# Exploring a minibinder for toluene monooxygenase

The target is toluene monooxygenase from Alphaproteobacteria.

Target sequence: MDSFPLVINFQGDYGMKVMMVDPDTTTIGEVARIAHDELVGVVVKPLPPGTRLVVRRHTDGQPLDDGKTVAAAGLVFLEAVDIVHG

Starting binder: MLEALKKLQDYLKFDLSQLRENEMSPKELREARKAVVELSRVAIEIQPEEELERLMEEVAKAETKEAVAEATERFLDELKKVIERLEKEAQ

This is the structural model for those sequences.
Amino acid sequence: MDSFPLVINFQGDYGMKVMMVDPDTTTIGEVARIAHDELVGVVVKPLPPGTRLVVRRHTDGQPLDDGKTVAAAGLVFLEAVDIVHG
Amino acid sequence: MLEALKKLQDYLKFDLSQLRENEMSPKELREARKAVVELSRVAIEIQPEEELERLMEEVAKAETKEAVAEATERFLDELKKVIERLEKEAQ
């Protein structure tokens, strides 16, 4: 496998799903945006304008910095994140 | 390898709980089934097992919430056996 799977628990979805990312270039903010764009209009309601998404490490709830890459944020292979409305 | 399979076991248990605890439209069920299949596929890629693949296919073809949940539970039962076997081999 030449990609890096993250597991995504998006608020309002009906299960944890896999997102393949590049851990050295994909940022936490991009993870949130990609997940949102894939789910809005499918099972997730459109968010009100100005609603911020917060990405948290699933195991401890720690908010992750949007500007960091997946690797710089300390996420490892197959780690889960929760994406919630801020 | 073993750590990743244990993570997937936990994530699949989460998905099973969503299937059991929620009413779902056909669209929502398709997304829930997709989530289970995606996680199951990663588990099989990490540890190829013919029985896990057969059970993932049962999830993928299930058409009711009850059938998806039952197939997911069977996948989890088999994954538990695989993990226990690998733990024994690691000792």
């Amino acid at each position: 496998m030449d990609s890096f799977p993250l597991v995504i628990n998006f608020q309002g979805d009906y299960g944890m799903k896999v997102m393949m990312v590049d851990p050295d270039t994909t940022t936490i903010g991009e993870v949130a945006r990609i997940a949102h764009d894939e789910l809005v209009g499918v099972v997730v309601k459109p968010l009100p304008p100005g609603t911020r998404l917060v990405v948290r490490r699933h195991t401890d709830g720690q908010p992750l910095d949007d500007g960091k890459t997946v690797a710089a944020a300390g996420l490892v292979f197959l780690e889960a994140v929760d994406i919630v409305h801020g | 390898m073993l750590e990743a399979l244990k993570k997937l076991q936990d994530y699949l248990k989460f998905d099973l709980s969503q299937l059991r605890e929620n009413e779902m439209s056909p669209k929502e069920l398709r997304e829930a089934r997709k989530a289970v299949v995606e996680l199951s596929r990663v588990a099989i890629e990490i540890q190829p097992e013919e029985e896990l693949e057969r059970l993932m296919e049962e999830v993928a073809k299930a058409e009711t919430k009850e059938a998806v949940a039952e197939a997911t539970e069977r996948f989890l039962d088999e994954l538990k056996k695989v993990i226990e076997r690998l733990e024994k081999e690691a000792q």

All structures and binding effects described here are computed predictions, not measurements.

## Step 1

Q: What do Y11->R and D15->E do in the binder's first helix?

A: The variant is expected to be a much weaker binder, and it has no reliable modelled pose. Y11 originally rests against target V7, M16 and A80 and hydrogen-bonds to the L78 and A80 backbone, while D15 bonds to the target's M16 backbone. Either substitution could disturb this arrangement. The starting design remains the reference.

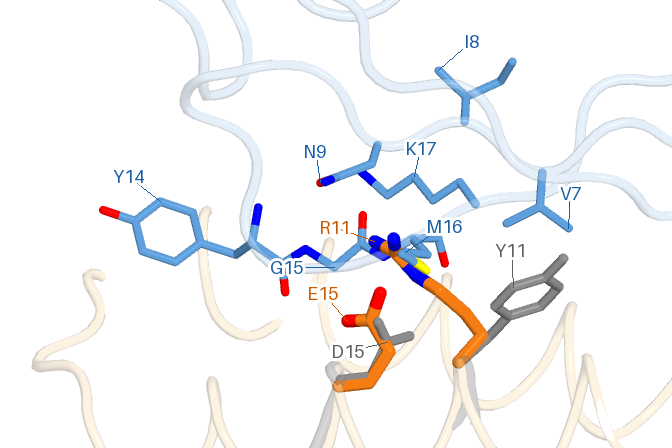
Y11->R and D15->E overlaid on the starting pose near target V7, G15 and M16, with old side chains gray, new ones orange and target residues blue. Throughout, dashed lines are the polar contacts of just the one model drawn; some don't hold up in repeat predictions, and the text doesn't count them.

## Step 2

Q: How does A35->M, in the second helix, fare?

A: Predicted binding is essentially unchanged. Methionine adds target D13 and M16 to alanine's contacts with G15 and K17, but binder E38 loses its hydrogen bond to the target's V18 backbone, possibly cancelling the gain. A35 stays.

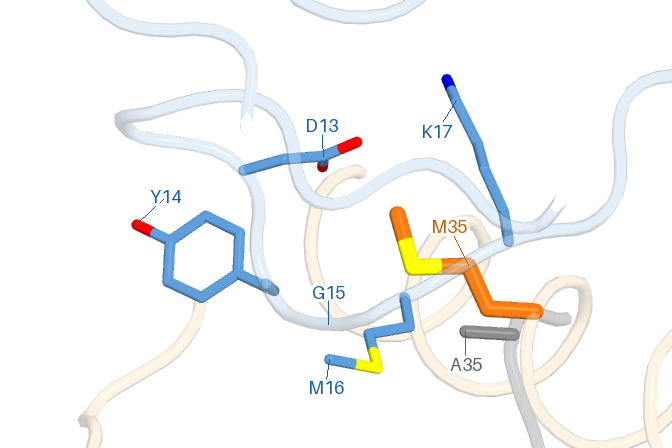
A35->M beside target D13, G15, M16 and K17.

## Step 3

Q: What about E38->Q, one turn further along?

A: This is expected to help, and it becomes the reference. Both side chains touch target K17 and V18 and bond to the V18 backbone, while binder L39 gains contact with target M16. Such similar contacts explain little, though a neutral amide may be easier than a charge to bury against a strand.

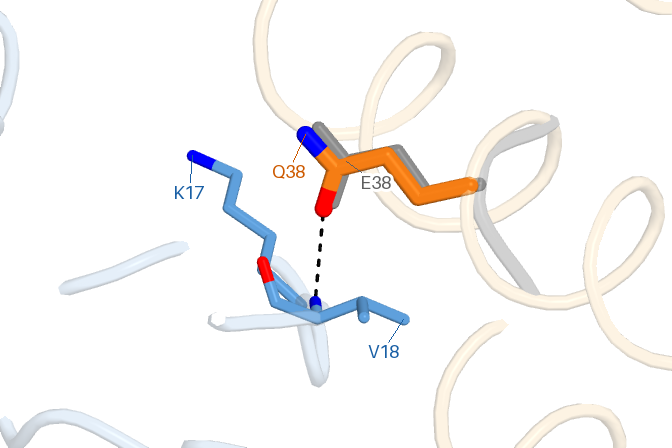
E38->Q beside target K17 and V18.

## Step 4

Q: What follows from E31->Q and V42->Y in helix 2?

A: A much weaker binder is expected, so neither is kept. Q31 gives up the salt bridge to target K17, along with a like-charge clash with D13. Y42 keeps target V18 but trades L78 for P5, and its ring may be too bulky here. Either change could contribute.

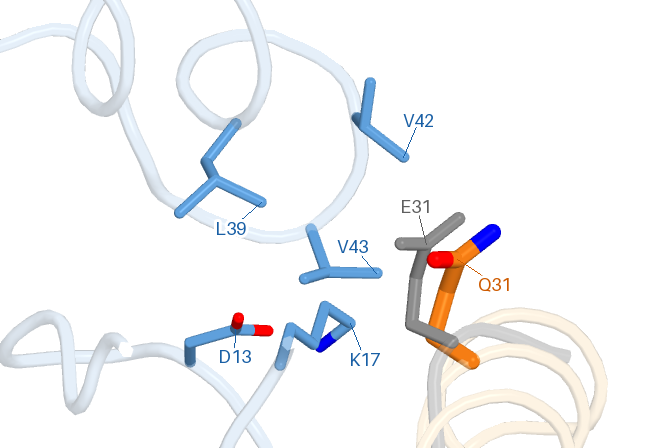
E31->Q among target D13, K17, V42 and V43.

## Step 5

Q: And D15->N in helix 1 with E31->S in helix 2?

A: The pair is expected to make a stronger binder and joins the reference. N15 preserves the contacts with target G15 and M16, backbone hydrogen bond included. S31 leaves target V42 and V43 and replaces the K17 salt bridge with a hydrogen bond, so that bridge appears dispensable. Removing negative charge near target D13 may contribute, though neither substitution is tested alone.

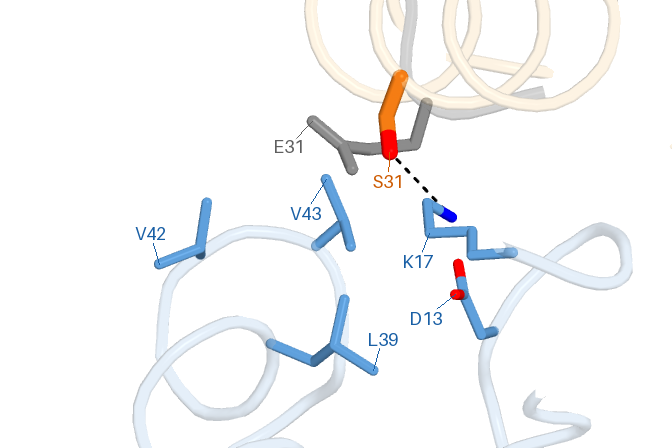
E31->S near target D13, K17, V42 and V43.

## Step 6

Q: What happens with F14->Y in helix 1, plus Q38->M and L39->F in helix 2?

A: Little change in binding is expected. F39 spreads from target V18 onto V7, M16 and K17. However, M38 cannot make glutamine's hydrogen bond, and the binder's Y14 loses target N9. Gains and losses may balance, and the reference stands.

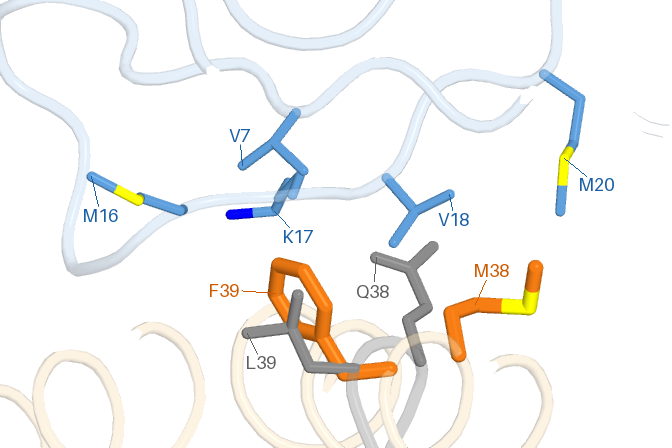
L39->F and Q38->M facing target V7, M16, K17 and V18.

## Step 7

Q: How do F14->H in helix 1, with S31->H and A32->V in helix 2, compare?

A: They are expected to hurt and are dropped. H31 keeps the bond to target K17 and adds V43, while V32 settles against target Y14. But H14 retains only M16 of phenylalanine's target partners N9, G15 and M16, so the smaller, more polar ring may be a cost.

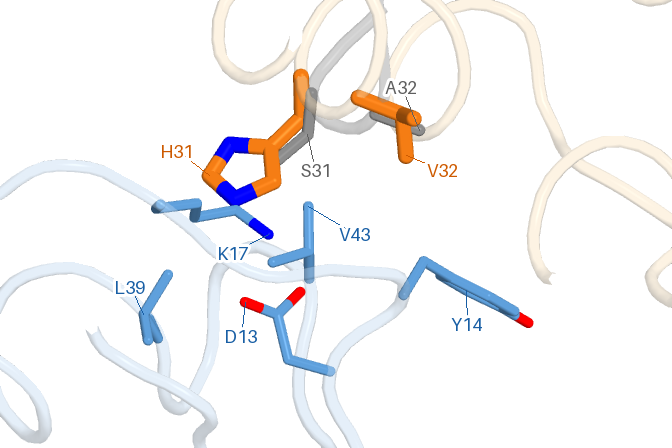
S31->H and A32->V near target Y14, K17 and V43.

## Step 8

Q: What comes of Q18->W, N22->D and E28->A, around the binder's connecting loop?

A: Binding is expected to stay about level, so the reference is retained. All three original residues touch target Y14. W18 and A28 still do, while D22 drifts out of steady contact. This edge of the interface seems tolerant.

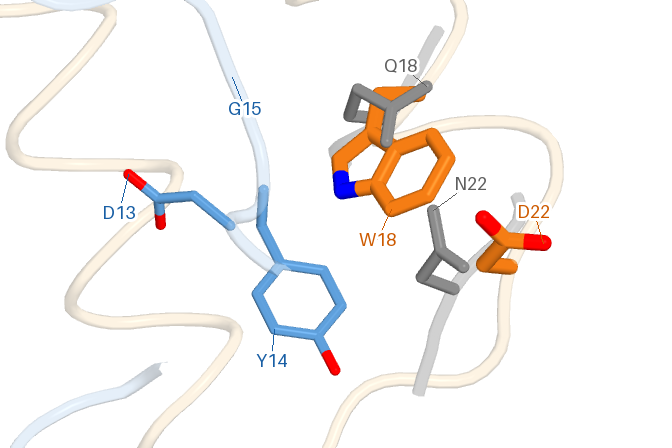
Q18->W and N22->D around target Y14.

## Step 9

Q: What does Q38->N do in helix 2?

A: The substitution is expected to hurt, and Q38 stays. Glutamine touches target V18 and hydrogen-bonds to its backbone, whereas asparagine makes no lasting contact. The same amide on an arm one carbon shorter apparently cannot reach.

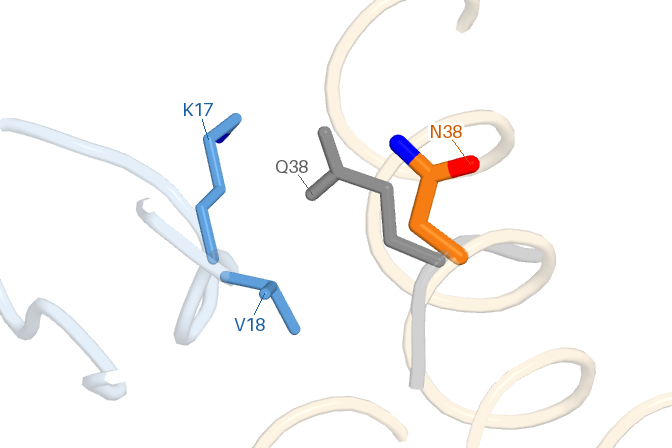
Q38->N opposite target K17 and V18.

## Step 10

Q: How about K7->T in helix 1 and E28->F in helix 2?

A: Expect a weaker binder; neither carries forward. F28 keeps target Y14 and adds V43. T7, though, loses lysine's hydrogen bond to the target's F77 backbone and only grazes L78, suggesting that length matters at position 7.

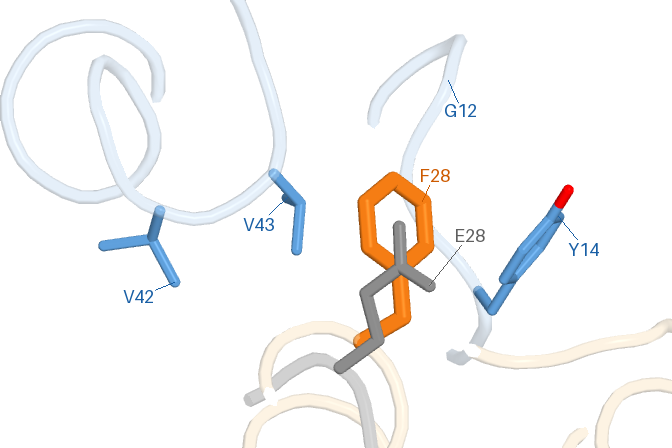
E28->F beside target Y14 and V43.

## Step 11

Q: What is the effect of L8->W and L39->M, one in each helix?

A: They are expected to hurt badly and are discarded. W8 adds target V7 to its L78 contact, and M39 still meets V18. Yet binder K7 loses target F77 and L78, and Y11 loses its bond to target A80. The large indole may push its neighbours out of place.

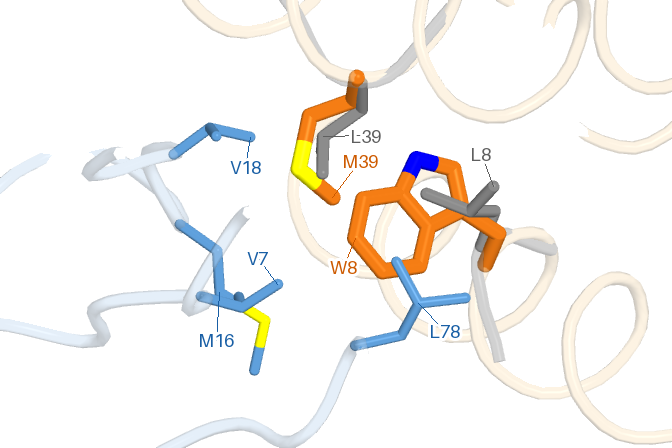
L8->W and L39->M near target V7, V18 and L78.

## Step 12

Q: What about L8->I and N15->M in helix 1, with K27->Q in helix 2?

A: This combination is expected to be a much weaker binder, leaving the reference unchanged. I8 still touches target L78, but M15 forfeits the hydrogen bond to the M16 backbone and Q27 the one to the target's V42 backbone. Binder Y11 also loses its bond to A80. These losses plausibly add up.

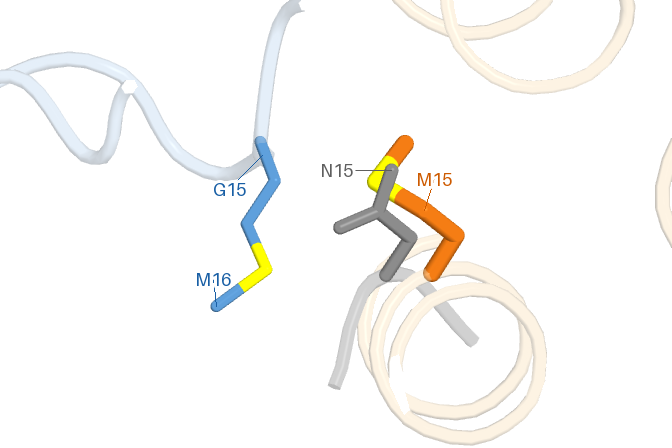
N15->M beside target G15 and M16.

## Step 13

Q: Where do A4->L and Y11->G in helix 1, plus K27->Q, lead?

A: To an expected weaker binder, which is set aside. L4 fits more closely against target F77 and L78, and Q27 here keeps the backbone bond to target V42. Glycine, however, removes Y11's ring and both its hydrogen bonds, and may loosen the helix, making it the likeliest cause.

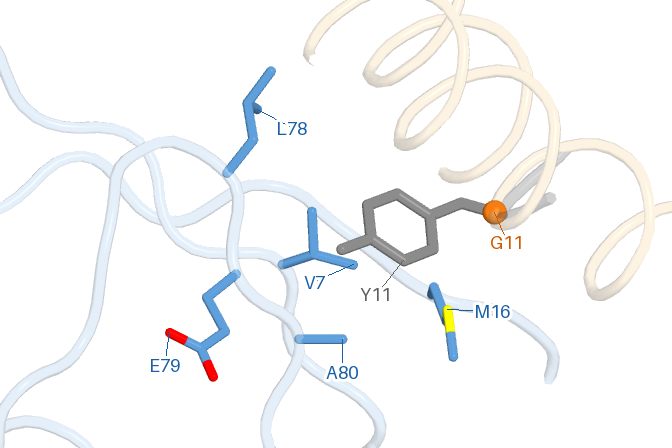
Y11->G facing target V7, M16, L78 and A80.

## Step 14

Q: What does N22->Q do in the loop?

A: It is expected to make no real difference, and N22 stays. Glutamine only brushes target Y14, while binder E28 gains a hydrogen bond to that tyrosine and Q18 one to the target's G15 backbone. Extra bonds at this edge do not necessarily improve the prediction.

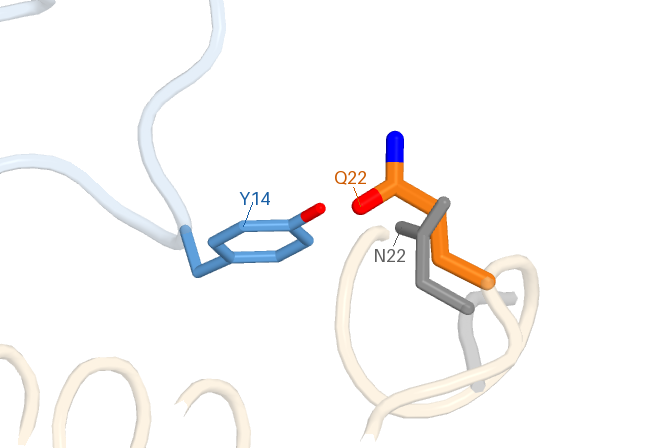
N22->Q next to target Y14.

## Step 15

Q: And Y11->V in helix 1 with N22->D in the loop?

A: Together they are expected to hurt, so both are dropped. V11 still touches target V7 and M16 but has no hydroxyl for the L78 and A80 backbone. D22 largely leaves target Y14. Since D22 was tolerated within step 8, suspicion falls on losing the binder's tyrosine.

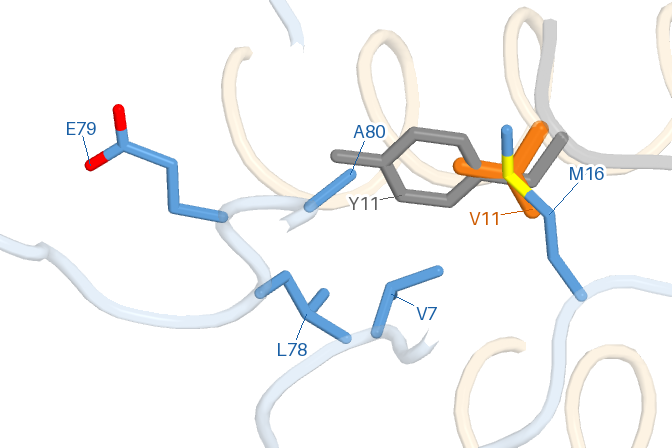
Y11->V near target V7, M16, L78 and A80.

## Step 16

Q: What do K7->R in helix 1, with E28->Q and V42->Q in helix 2, bring?

A: A stronger binder is expected, and all three enter the reference. R7 keeps the bond to the target's F77 backbone but leaves L78. Q28 holds target Y14 and adds a bond to the V43 backbone, while Q42 keeps L78 and adds P5. Binder M1, A4 and I46 also close around target F77. The gain may come from better coverage at both ends of the site, though the substitutions' shares are unknown.

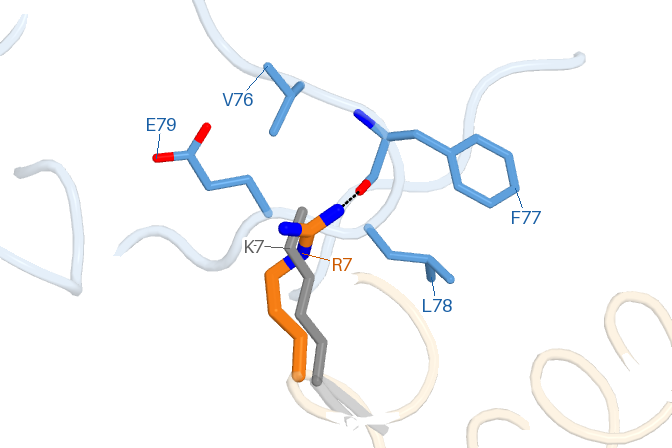
K7->R beside target F77 and L78.

## Step 17

Q: How do R7->M in helix 1, with S31->V and L39->M in helix 2, fare?

A: They are expected to hurt, and the reference holds. M7 and V31 trade hydrogen bonds to target F77 and K17 for packing contacts. M39 loses leucine's hold on target V7 and V18, and binder M1 and A4 leave F77. Nonpolar contact seems a poor replacement for those bonds.

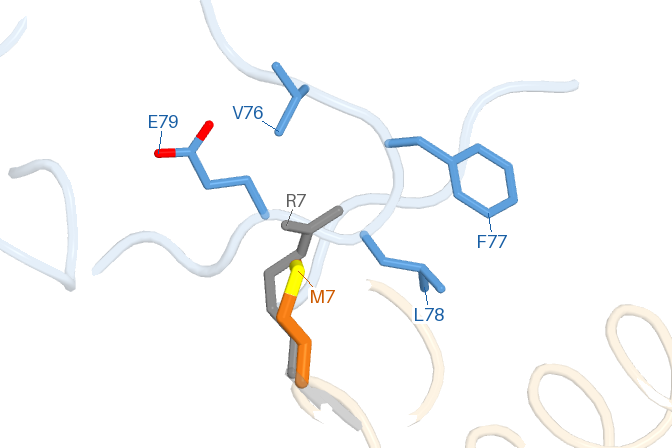
R7->M next to target F77 and L78.

## What this target wants

The best design comes from step 16 and carries K7->R, D15->N, E28->Q, E31->S, E38->Q and V42->Q. It is expected to be a much stronger binder than the starting design.

Final binder: MLEALKRLQDYLKFNLSQLRENEMSPKQLRSARKAVVQLSRQAIEIQPEEELERLMEEVAKAETKEAVAEATERFLDELKKVIERLEKEAQ

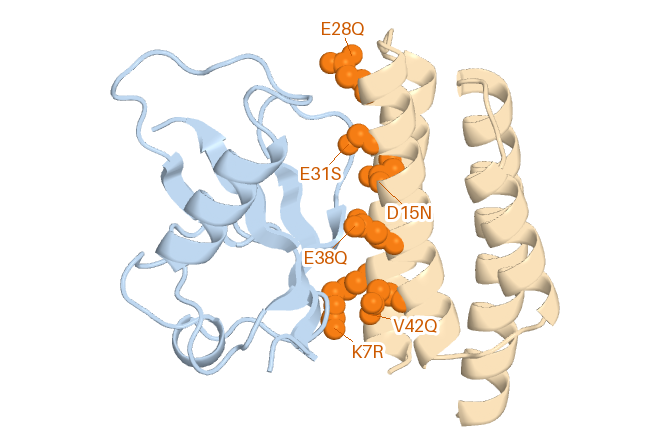
The final complex, with the target pale blue, the binder pale orange and substituted side chains as orange spheres.

The predictions favor a nonpolar core of binder L8, Y11, F14 and L39 over target L78, V7, M16 and V18. Y11 supplies both a ring and backbone hydrogen bonds, and every variant lacking it is expected to be weaker, although each carries other substitutions.

Around that core, they favor polar side chains that reach the target's backbone: R7 to F77, N15 to M16, Q28 to V43 and Q38 to V18. Position 38 has the cleanest evidence, with glutamine preferred over both glutamate and asparagine. Small, neutral S31 suits target K17, Q42 spans target P5 and L78, and the rim around target Y14 accepts some variety.

The predictions argue against shortening positions 7, 11 or 38. With less certainty, they also discourage bulky rings at 8 or 42 and swapping the hydrogen-bonding residues at 7, 15 and 31 for nonpolar ones.